User: The target is a galectin from Cyprinodon variegatus, possibly a single domain of it: GGTRRLNLVCLKHFLSNVPFPPRFYVNLRHLHGIALHYNPRLCENTVVRNSLLDGQWGTEERGGAMPFQKGQPFTLTIICKECSFRILVNEMFAHCFTHRFFPLHNINILEIDGDIQLTSVSF
The starting binder is a nanobody: QVQLQESGGGLVQAGGSLRLSCVASGRTFSLNNFVWFRQAPGKERKFVAAIAAGQTNYAESVKGRFTISRDNAKNTVHLQMNSLKPEDTAVYYCHSQNSNSPPEYWGKGTQVTVSS

In silico complex, binder last:
């Protein structure tokens, strides 16, 4: 049980010539579901956090910081701690998400999609 | 400041039951996540059960035997432990946090001893 870090660096801001406000997500998942769905939604000015376990979306967690801005580069760090994922944006605390899925070592798949230009991903 | 106080531990025979409580005091109105962990001597601390955003999760080893619940009005979380086994012997720790704030809090633990 050590601490694991995921560093996601987006050095280019949201690019949007689309008629819809931008959004993206980062999924930390296991083979059959999503342990953390981290979903900044600029149109709603919120970051939605949830899980998909046993084919069911859990209760959405909302509120707190909205540190993402259209046209601004960012870094996103997700640290898997014993009790929760701790999420930092631009090196500052944004959220934590209490674990809903165990064992933690089975959370080994990263998915990223949406209205961003991703520059680098490191572990 | 927030403080967590566990209670309800003790000595019980195998097959018996105990009910643990974790009472949060201080500036607690924002706490929304509670987790129970346990640690046997010489072992790593292990997840037991969690309640967050109204959703409960359990370690496989305790499913069907343990039930976590929360009394939101009292900032109290309970762990009902039934059909106890000697393997459940451990110090049980309560953990809590608000998912939108940096601080996290741990209690001092309560000893549970299950004799065969």
């Amino acid at each position: 049980g050590g601490t694991r870090r995921l560093n996601l660096v987006c050095l280019k801001h949201f690019l949007s010539n689309v008629p819809f406000p931008p959004r993206f997500y980062v999924n930390l998942r296991h083979l059959h579901g999503i342990a953390l769905h981290y979903n900044p939604r600029l149109c709603e000015n919120t970051v939605v956090r949830n899980s998909l376990l046993d084919g069911q979306w859990g209760t959405e967690e909302r509120g707190g910081a909205m540190p993402f801005q259209k046209g601004q580069p960012f870094t996103l760090t997700i640290i898997c701690k014993e009790c929760s994922f701790r999420i930092l944006v631009n090196e500052m605390f944004a959220h934590c998400f209490t674990h809903r899925f165990f064992p933690l070592h089975n959370i080994n798949i990263l998915e990223i999609d949406g209205d961003i230009q991703l520059t680098s991903v490191s572990f | 400041q927030v403080q967590l106080q566990e209670s309800g531990g003790g000595l019980v025979q195998a097959g018996g039951s105990l009910r643990l409580s974790c009472v949060a005091s201080g500036r607690t109105f924002s706490l929304n996540n509670f987790v129970w962990f346990r640690q046997a001597p010489g072992k790593e601390r292990k997840f037991v059960a969690a309640i967050a955003a109204g959703q409960t999760n359990y370690a496989e080893s305790v499913k069907g035997r343990f039930t976590i619940s929360r009394d939101n009005a009292k900032n109290t979380v309970h762990l009902q432990m039934n059909s106890l086994k000697p393997e459940d012997t451990a110090v049980y720790y309560c953990h809590s946090q608000n998912s939108n704030s940096p601080p996290e809090y741990w209690g001092k633990g309560t000893q549970v001893t299950v004799s065969s």
Where do they meet?

Model: The site includes target strand residues R49, S84, R86, F93, C96 and T98, with loops carrying E61, E82, C83 and R100. The nanobody uses all three CDRs and part of its framework. Numbering runs sequentially along each chain, without an antibody scheme. All structures here are models, and every outcome is a prediction from them, not a measurement.

User: What do the binder mutations A53->G in CDR2 and Q97->L in CDR3 do together?

Model: The variant is predicted to bind more tightly and becomes the working design. Position 53 gives up its contact with target E61 and only grazes T59. Leucine at 97 loses glutamine's hydrogen bond to target S84 but still lies against C96, which may suit a nonpolar side chain. Neither mutation can be credited alone.

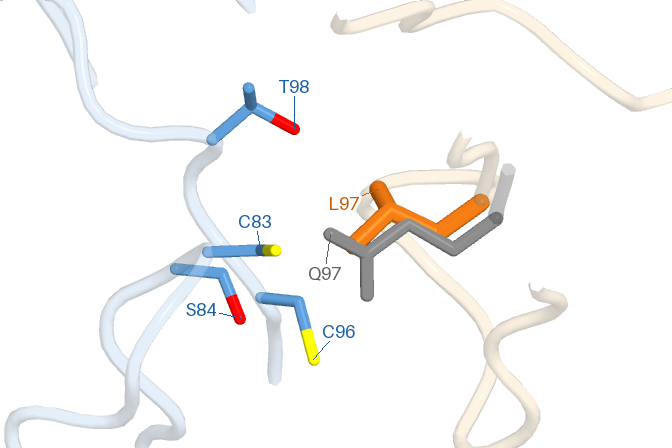
Q97->L beside target C83, S84, C96 and T98, with the old side chain gray, the new one orange and target residues blue. In every panel, a dashed line is a polar contact in that particular model; the description keeps to bonds found in a majority of the models.

User: What about G53->N?

Model: Predicted binding is reduced, so glycine stays. Glycine only brushes target T59, and with asparagine the model finds no reliable pose. The loop may need a small residue here, though the contacts don't establish that.

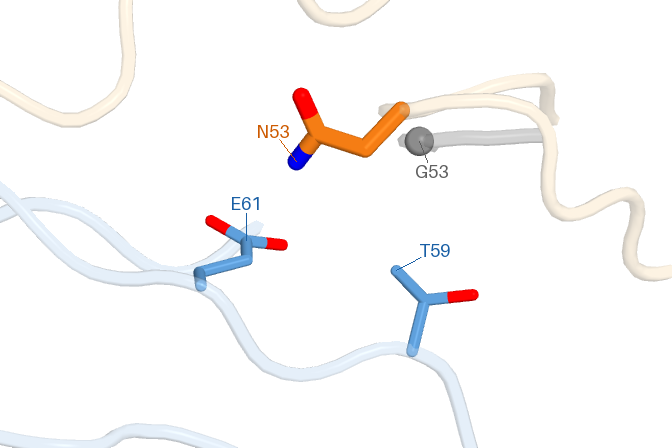
G53->N with target T59 and E61.

User: And L97->R?

Model: This variant is predicted to bind much more weakly. Leucine rests against target C96, while arginine leaves the complex without a dependable arrangement. A long, charged side chain probably fits that spot poorly.

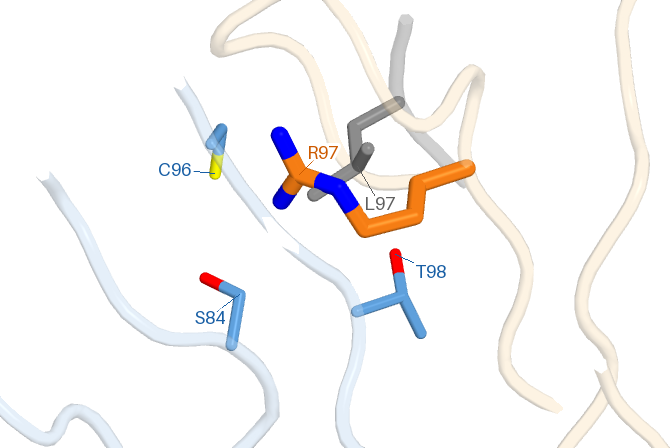
L97->R with target S84, C96 and T98.

User: How does N100->S in CDR3 fare?

Model: Predicted binding falls sharply. Asparagine hydrogen-bonds to target R49 and sits against G64. The serine variant cannot be placed with confidence, perhaps because serine, though polar, is too short to reach the same partners.

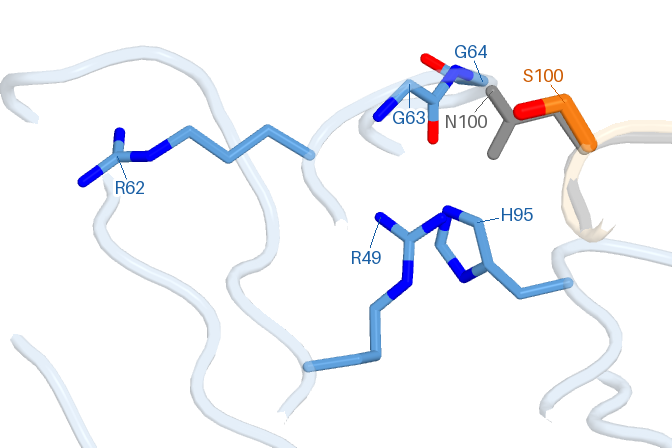
N100->S with target R49, R62, G63, G64 and H95.

User: What happens with its neighbor, S99->L?

Model: Much weaker binding is predicted. Serine hydrogen-bonds to target E61, and its backbone bonds to that of target C96. Leucine yields no trustworthy pose, and its bulk may crowd that close approach of the backbones.

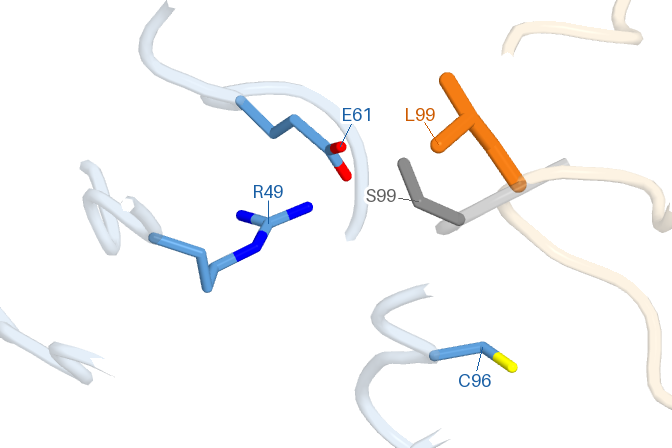
S99->L with target R49, E61 and C96.

User: Suppose N57->S in CDR2 is combined with N100->L.

Model: Predicted binding is greatly reduced. In the working design, N57 leans on target R100, and the binder's N100 bonds to target R49. The variant has no settled pose. Leucine's side chain cannot hydrogen-bond, which fits a need for asparagine's amide at 100, but either mutation could be responsible.

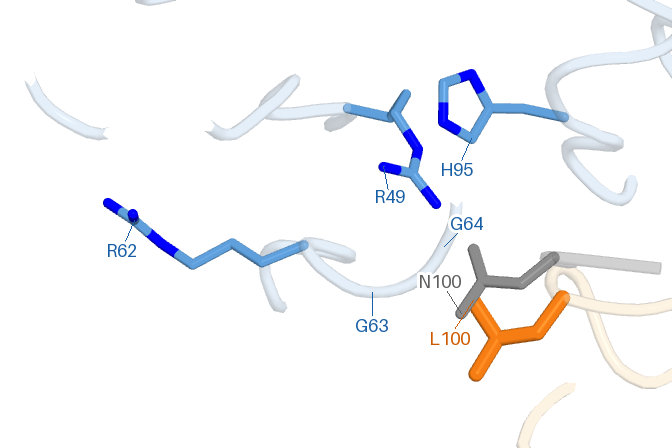
N100->L with target R49, R62, G63, G64 and H95.

User: What does L97->Y do?

Model: It is predicted to bind far more weakly. Leucine's contact with target C96 gives way to an uncertain placement of the binder. A broad, rigid ring may not fit where leucine does.

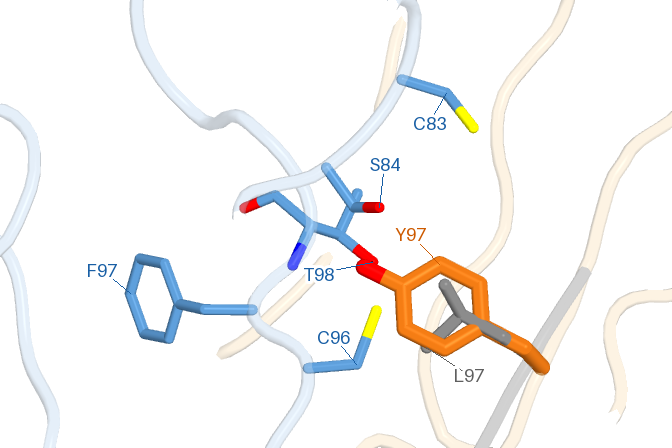
L97->Y with target C83, S84, C96, F97 and T98.

User: And A52->V in CDR2?

Model: Predicted binding is improved, and this becomes the working design. Alanine hardly reaches target E61, whereas valine nestles against both E61 and T98. Elsewhere, binder N33 gains a hydrogen bond to target E61, binder E104 gains one to target S84, and binder N100 meets target G63. The extra methyl groups probably fill a gap and help seat the surrounding loops.

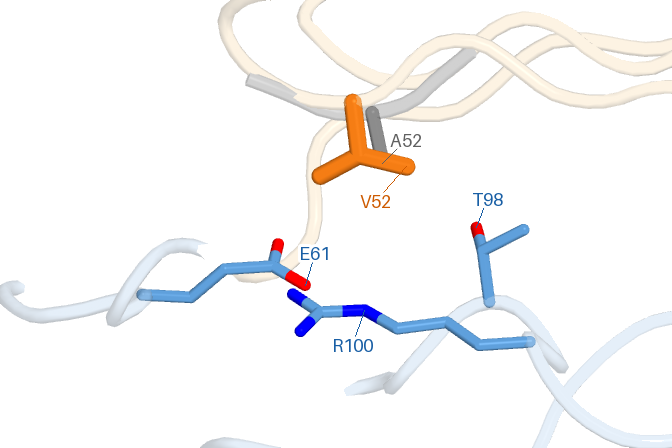
A52->V with target E61, T98 and R100.

User: What about N33->R in CDR1 together with L97->S?

Model: The pair is predicted to weaken binding greatly. N33 hydrogen-bonds to target E61 and T98, and L97 covers target C96. With both replaced, no convincing pose emerges. Arginine may be too long and serine too small, but their effects can't be separated.

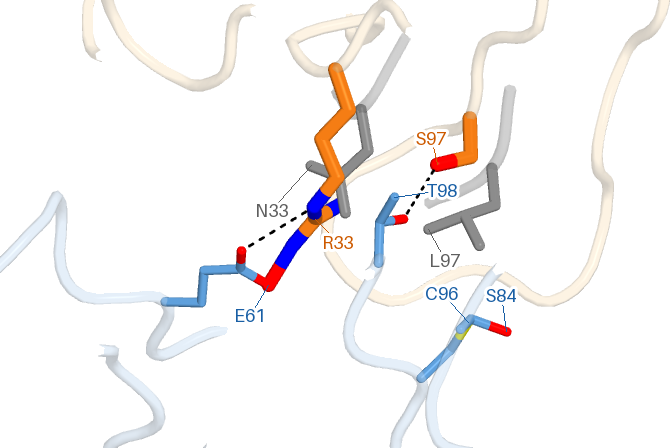
N33->R and L97->S with target E61, S84, C96 and T98.

User: How does E104->S in CDR3 turn out?

Model: Predicted binding drops steeply. Glutamate forms a salt bridge with target R86 and a hydrogen bond with S84. Serine makes no lasting contact, and binder N33 also loses its bond to target E61. Both reach and negative charge seem to matter here.

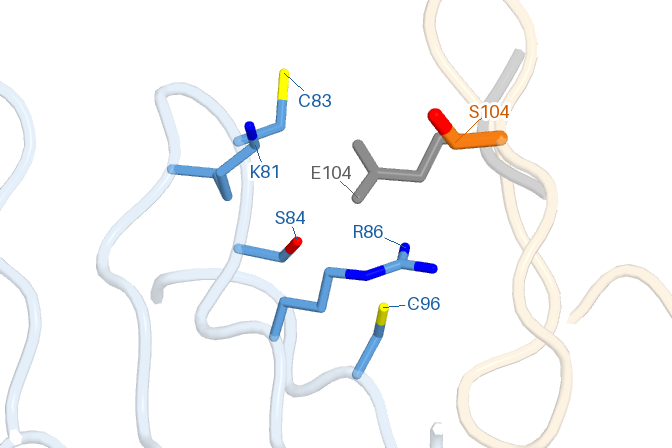
E104->S with target K81, C83, S84, R86 and C96.

User: What is the effect of L97->D?

Model: The variant is predicted to bind much more weakly. Leucine's nonpolar contact with target C96 is replaced by no clear binding mode. Burying a carboxylate there is likely costly, since it would have to shed its water.

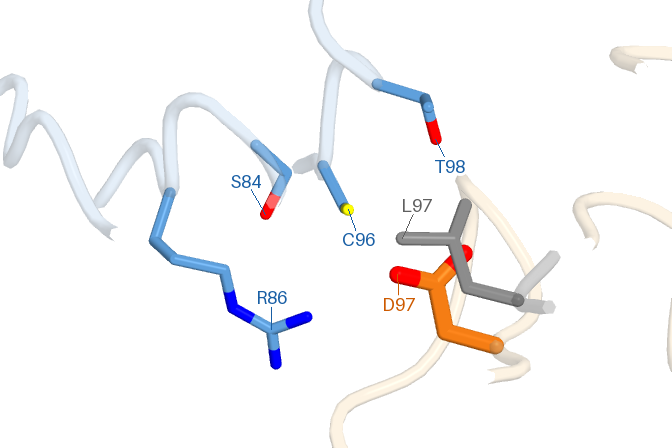
L97->D with target S84, R86, C96 and T98.

User: And P102->I in CDR3?

Model: Predicted binding is reduced. Isoleucine still touches target F93, as proline does, but the backbone hydrogen bond to target R86 disappears. Binder N100 loses its contacts with target R62 and G63, and binder N33 its bond to target E61. Proline's ring may hold the loop in a shape that supports them.

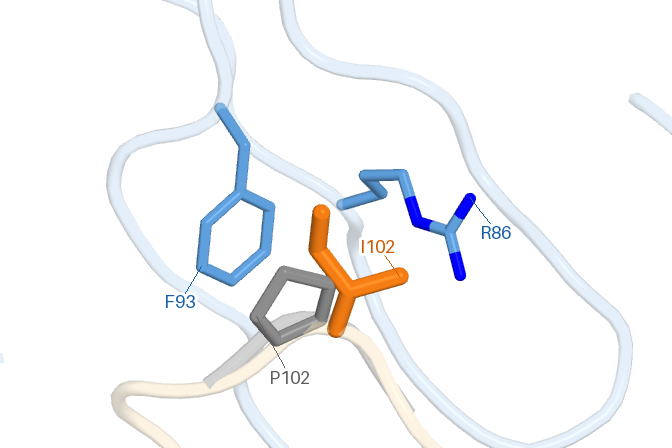
P102->I with target R86 and F93.

User: What do V35->I in CDR1 and H95->S in CDR3 do together?

Model: They are predicted to make binding far weaker. Valine only skims target T98, while isoleucine presses on both T98 and C83. Serine, however, gives up most of histidine's contact with C83. Binder L97 shifts from target C96 to T98, and binder N33 and Q55 lose hydrogen bonds to target E61 and T59. Binder F37 and E104 pick up contacts, apparently without compensating. Neither mutation can be blamed alone.

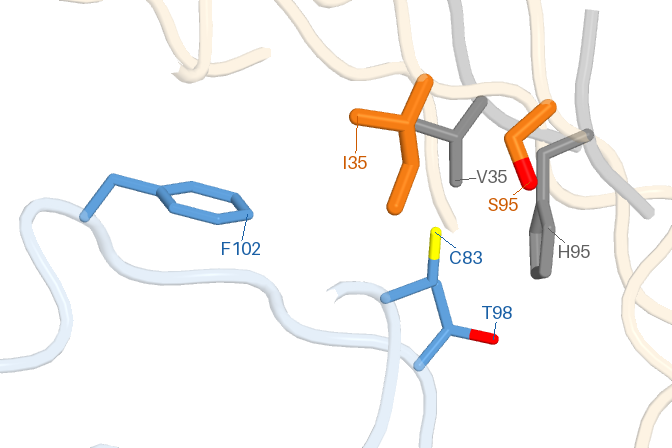
V35->I and H95->S with target C83, T98 and F102.

User: What about the binder's H95->W by itself?

Model: Predicted binding is again greatly reduced. Histidine fits against target C83, but tryptophan produces no reliable complex. Its double ring may be too large for the space.

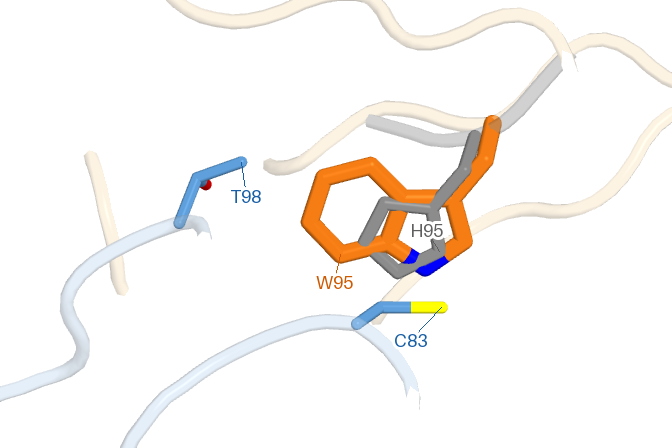
H95->W with target C83 and T98.

User: How does L97->M compare?

Model: It is predicted to bind much more weakly. Methionine keeps the contact with target C96 and extends to S84, F97 and T98. Meanwhile, binder N33 loses its bond to target E61, and binder N100 its bond to the backbone of target R62. Touching more of the target does not help here, perhaps because the longer chain displaces the neighboring loops.

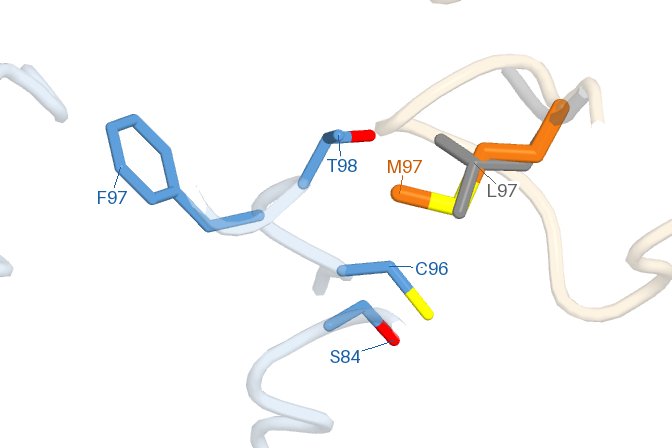
L97->M with target S84, C96, F97 and T98.

User: And S99->P?

Model: This variant is predicted to bind much more tightly and is the new working design. Proline trades serine's hydrogen bond to target E61 for a snug contact with the same residue, and the backbone bond to target C96 remains. Its compact ring may fix the loop in its bound shape without the crowding suspected for leucine.

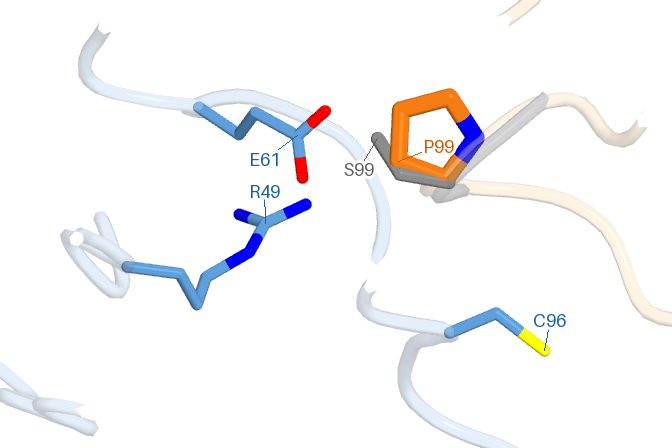
S99->P with target R49, E61 and C96.

User: What happens with the binder's P102->F?

Model: Predicted binding falls a long way. Phenylalanine retains the backbone bond to target R86 and the contact with F93, and also lies against R86, so the contacts don't explain the drop. As with isoleucine, losing proline's rigidity is a possible cause.

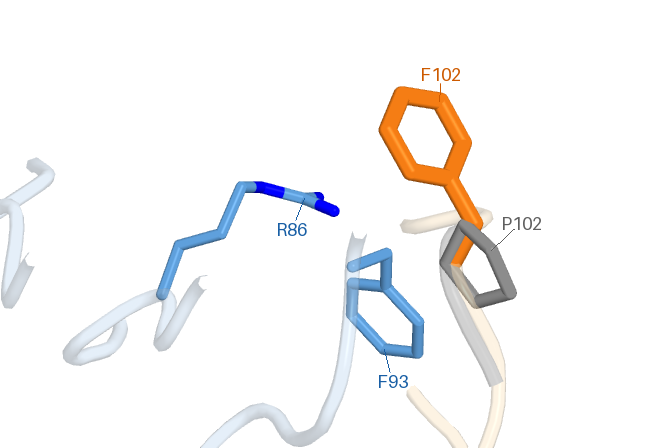
P102->F with target R86 and F93.

User: And next door, P103->D?

Model: Weaker binding is predicted. Neither residue makes a persistent target contact, yet binder N100 loses its hydrogen bond to the backbone of target R62. This proline probably acts indirectly, by shaping CDR3.

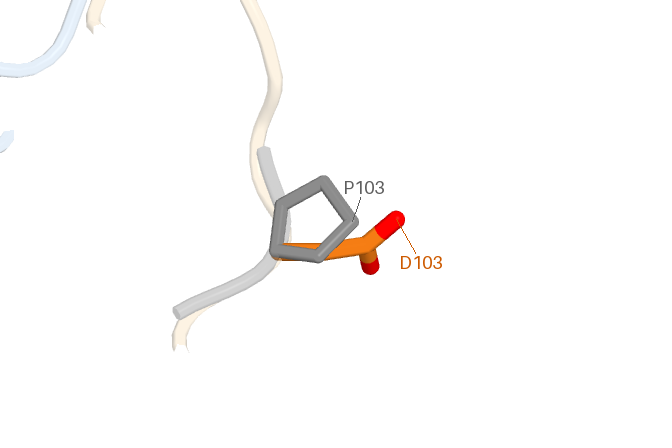
P103->D, with no target residue close enough to be drawn.

User: What does L97->P do?

Model: Predicted binding is much reduced. Leucine's contact with target C96 gives way to a pose too uncertain to interpret. Proline has less reach and may bend the backbone unsuitably at this position.

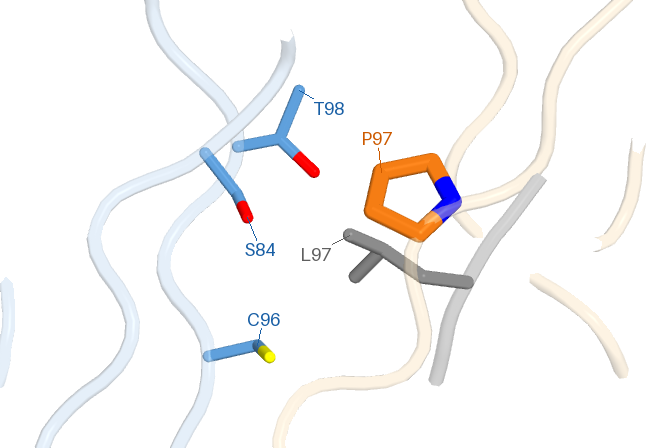
L97->P, with the variant laid onto the working design's pose beside target S84, C96 and T98.

User: Which design is best overall, and what does this target want from a binder?

Model: The best carries A52->V, A53->G, Q97->L and S99->P. It is predicted to bind much more tightly than the starting nanobody, with a confidently modeled interface.

Its sequence is: QVQLQESGGGLVQAGGSLRLSCVASGRTFSLNNFVWFRQAPGKERKFVAAIVGGQTNYAESVKGRFTISRDNAKNTVHLQMNSLKPEDTAVYYCHSLNPNSPPEYWGKGTQVTVSS

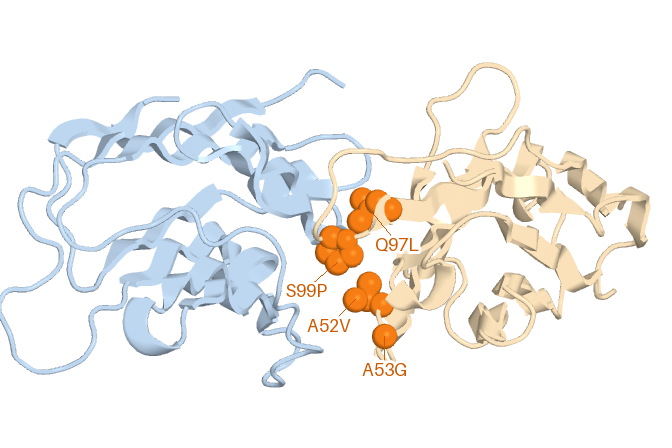
The final complex, with the target pale blue, the binder pale orange and side chains that differ from the start as orange spheres.

The predictions favor a closely fitted, apparently rigid CDR3. That means leucine at 97 against target C96, proline at 99 beside target E61 with its backbone bonded to C96, proline at 102 against target F93, and proline at 103 behind them. Around this, they favor asparagine at 100 for target R49 and R62, glutamate at 104 for target R86 and S84, and histidine at 95 against target C83.

In CDR2, they favor a small branched valine at 52 near target T98, followed by glycine. Binder N33 and Q55 supply further hydrogen bonds, while framework F37 and W106 meet target C83, F47 meets target F102, and R45 pairs with target E82, though none of these is tested alone.

The predictions argue against charge, rings or extra length at 97, large side chains at 95 and 99, shortening the polar residues at 100 and 104, and replacing the prolines at 102 and 103. An added contact seems to help only when the surrounding hydrogen bonds stay in place.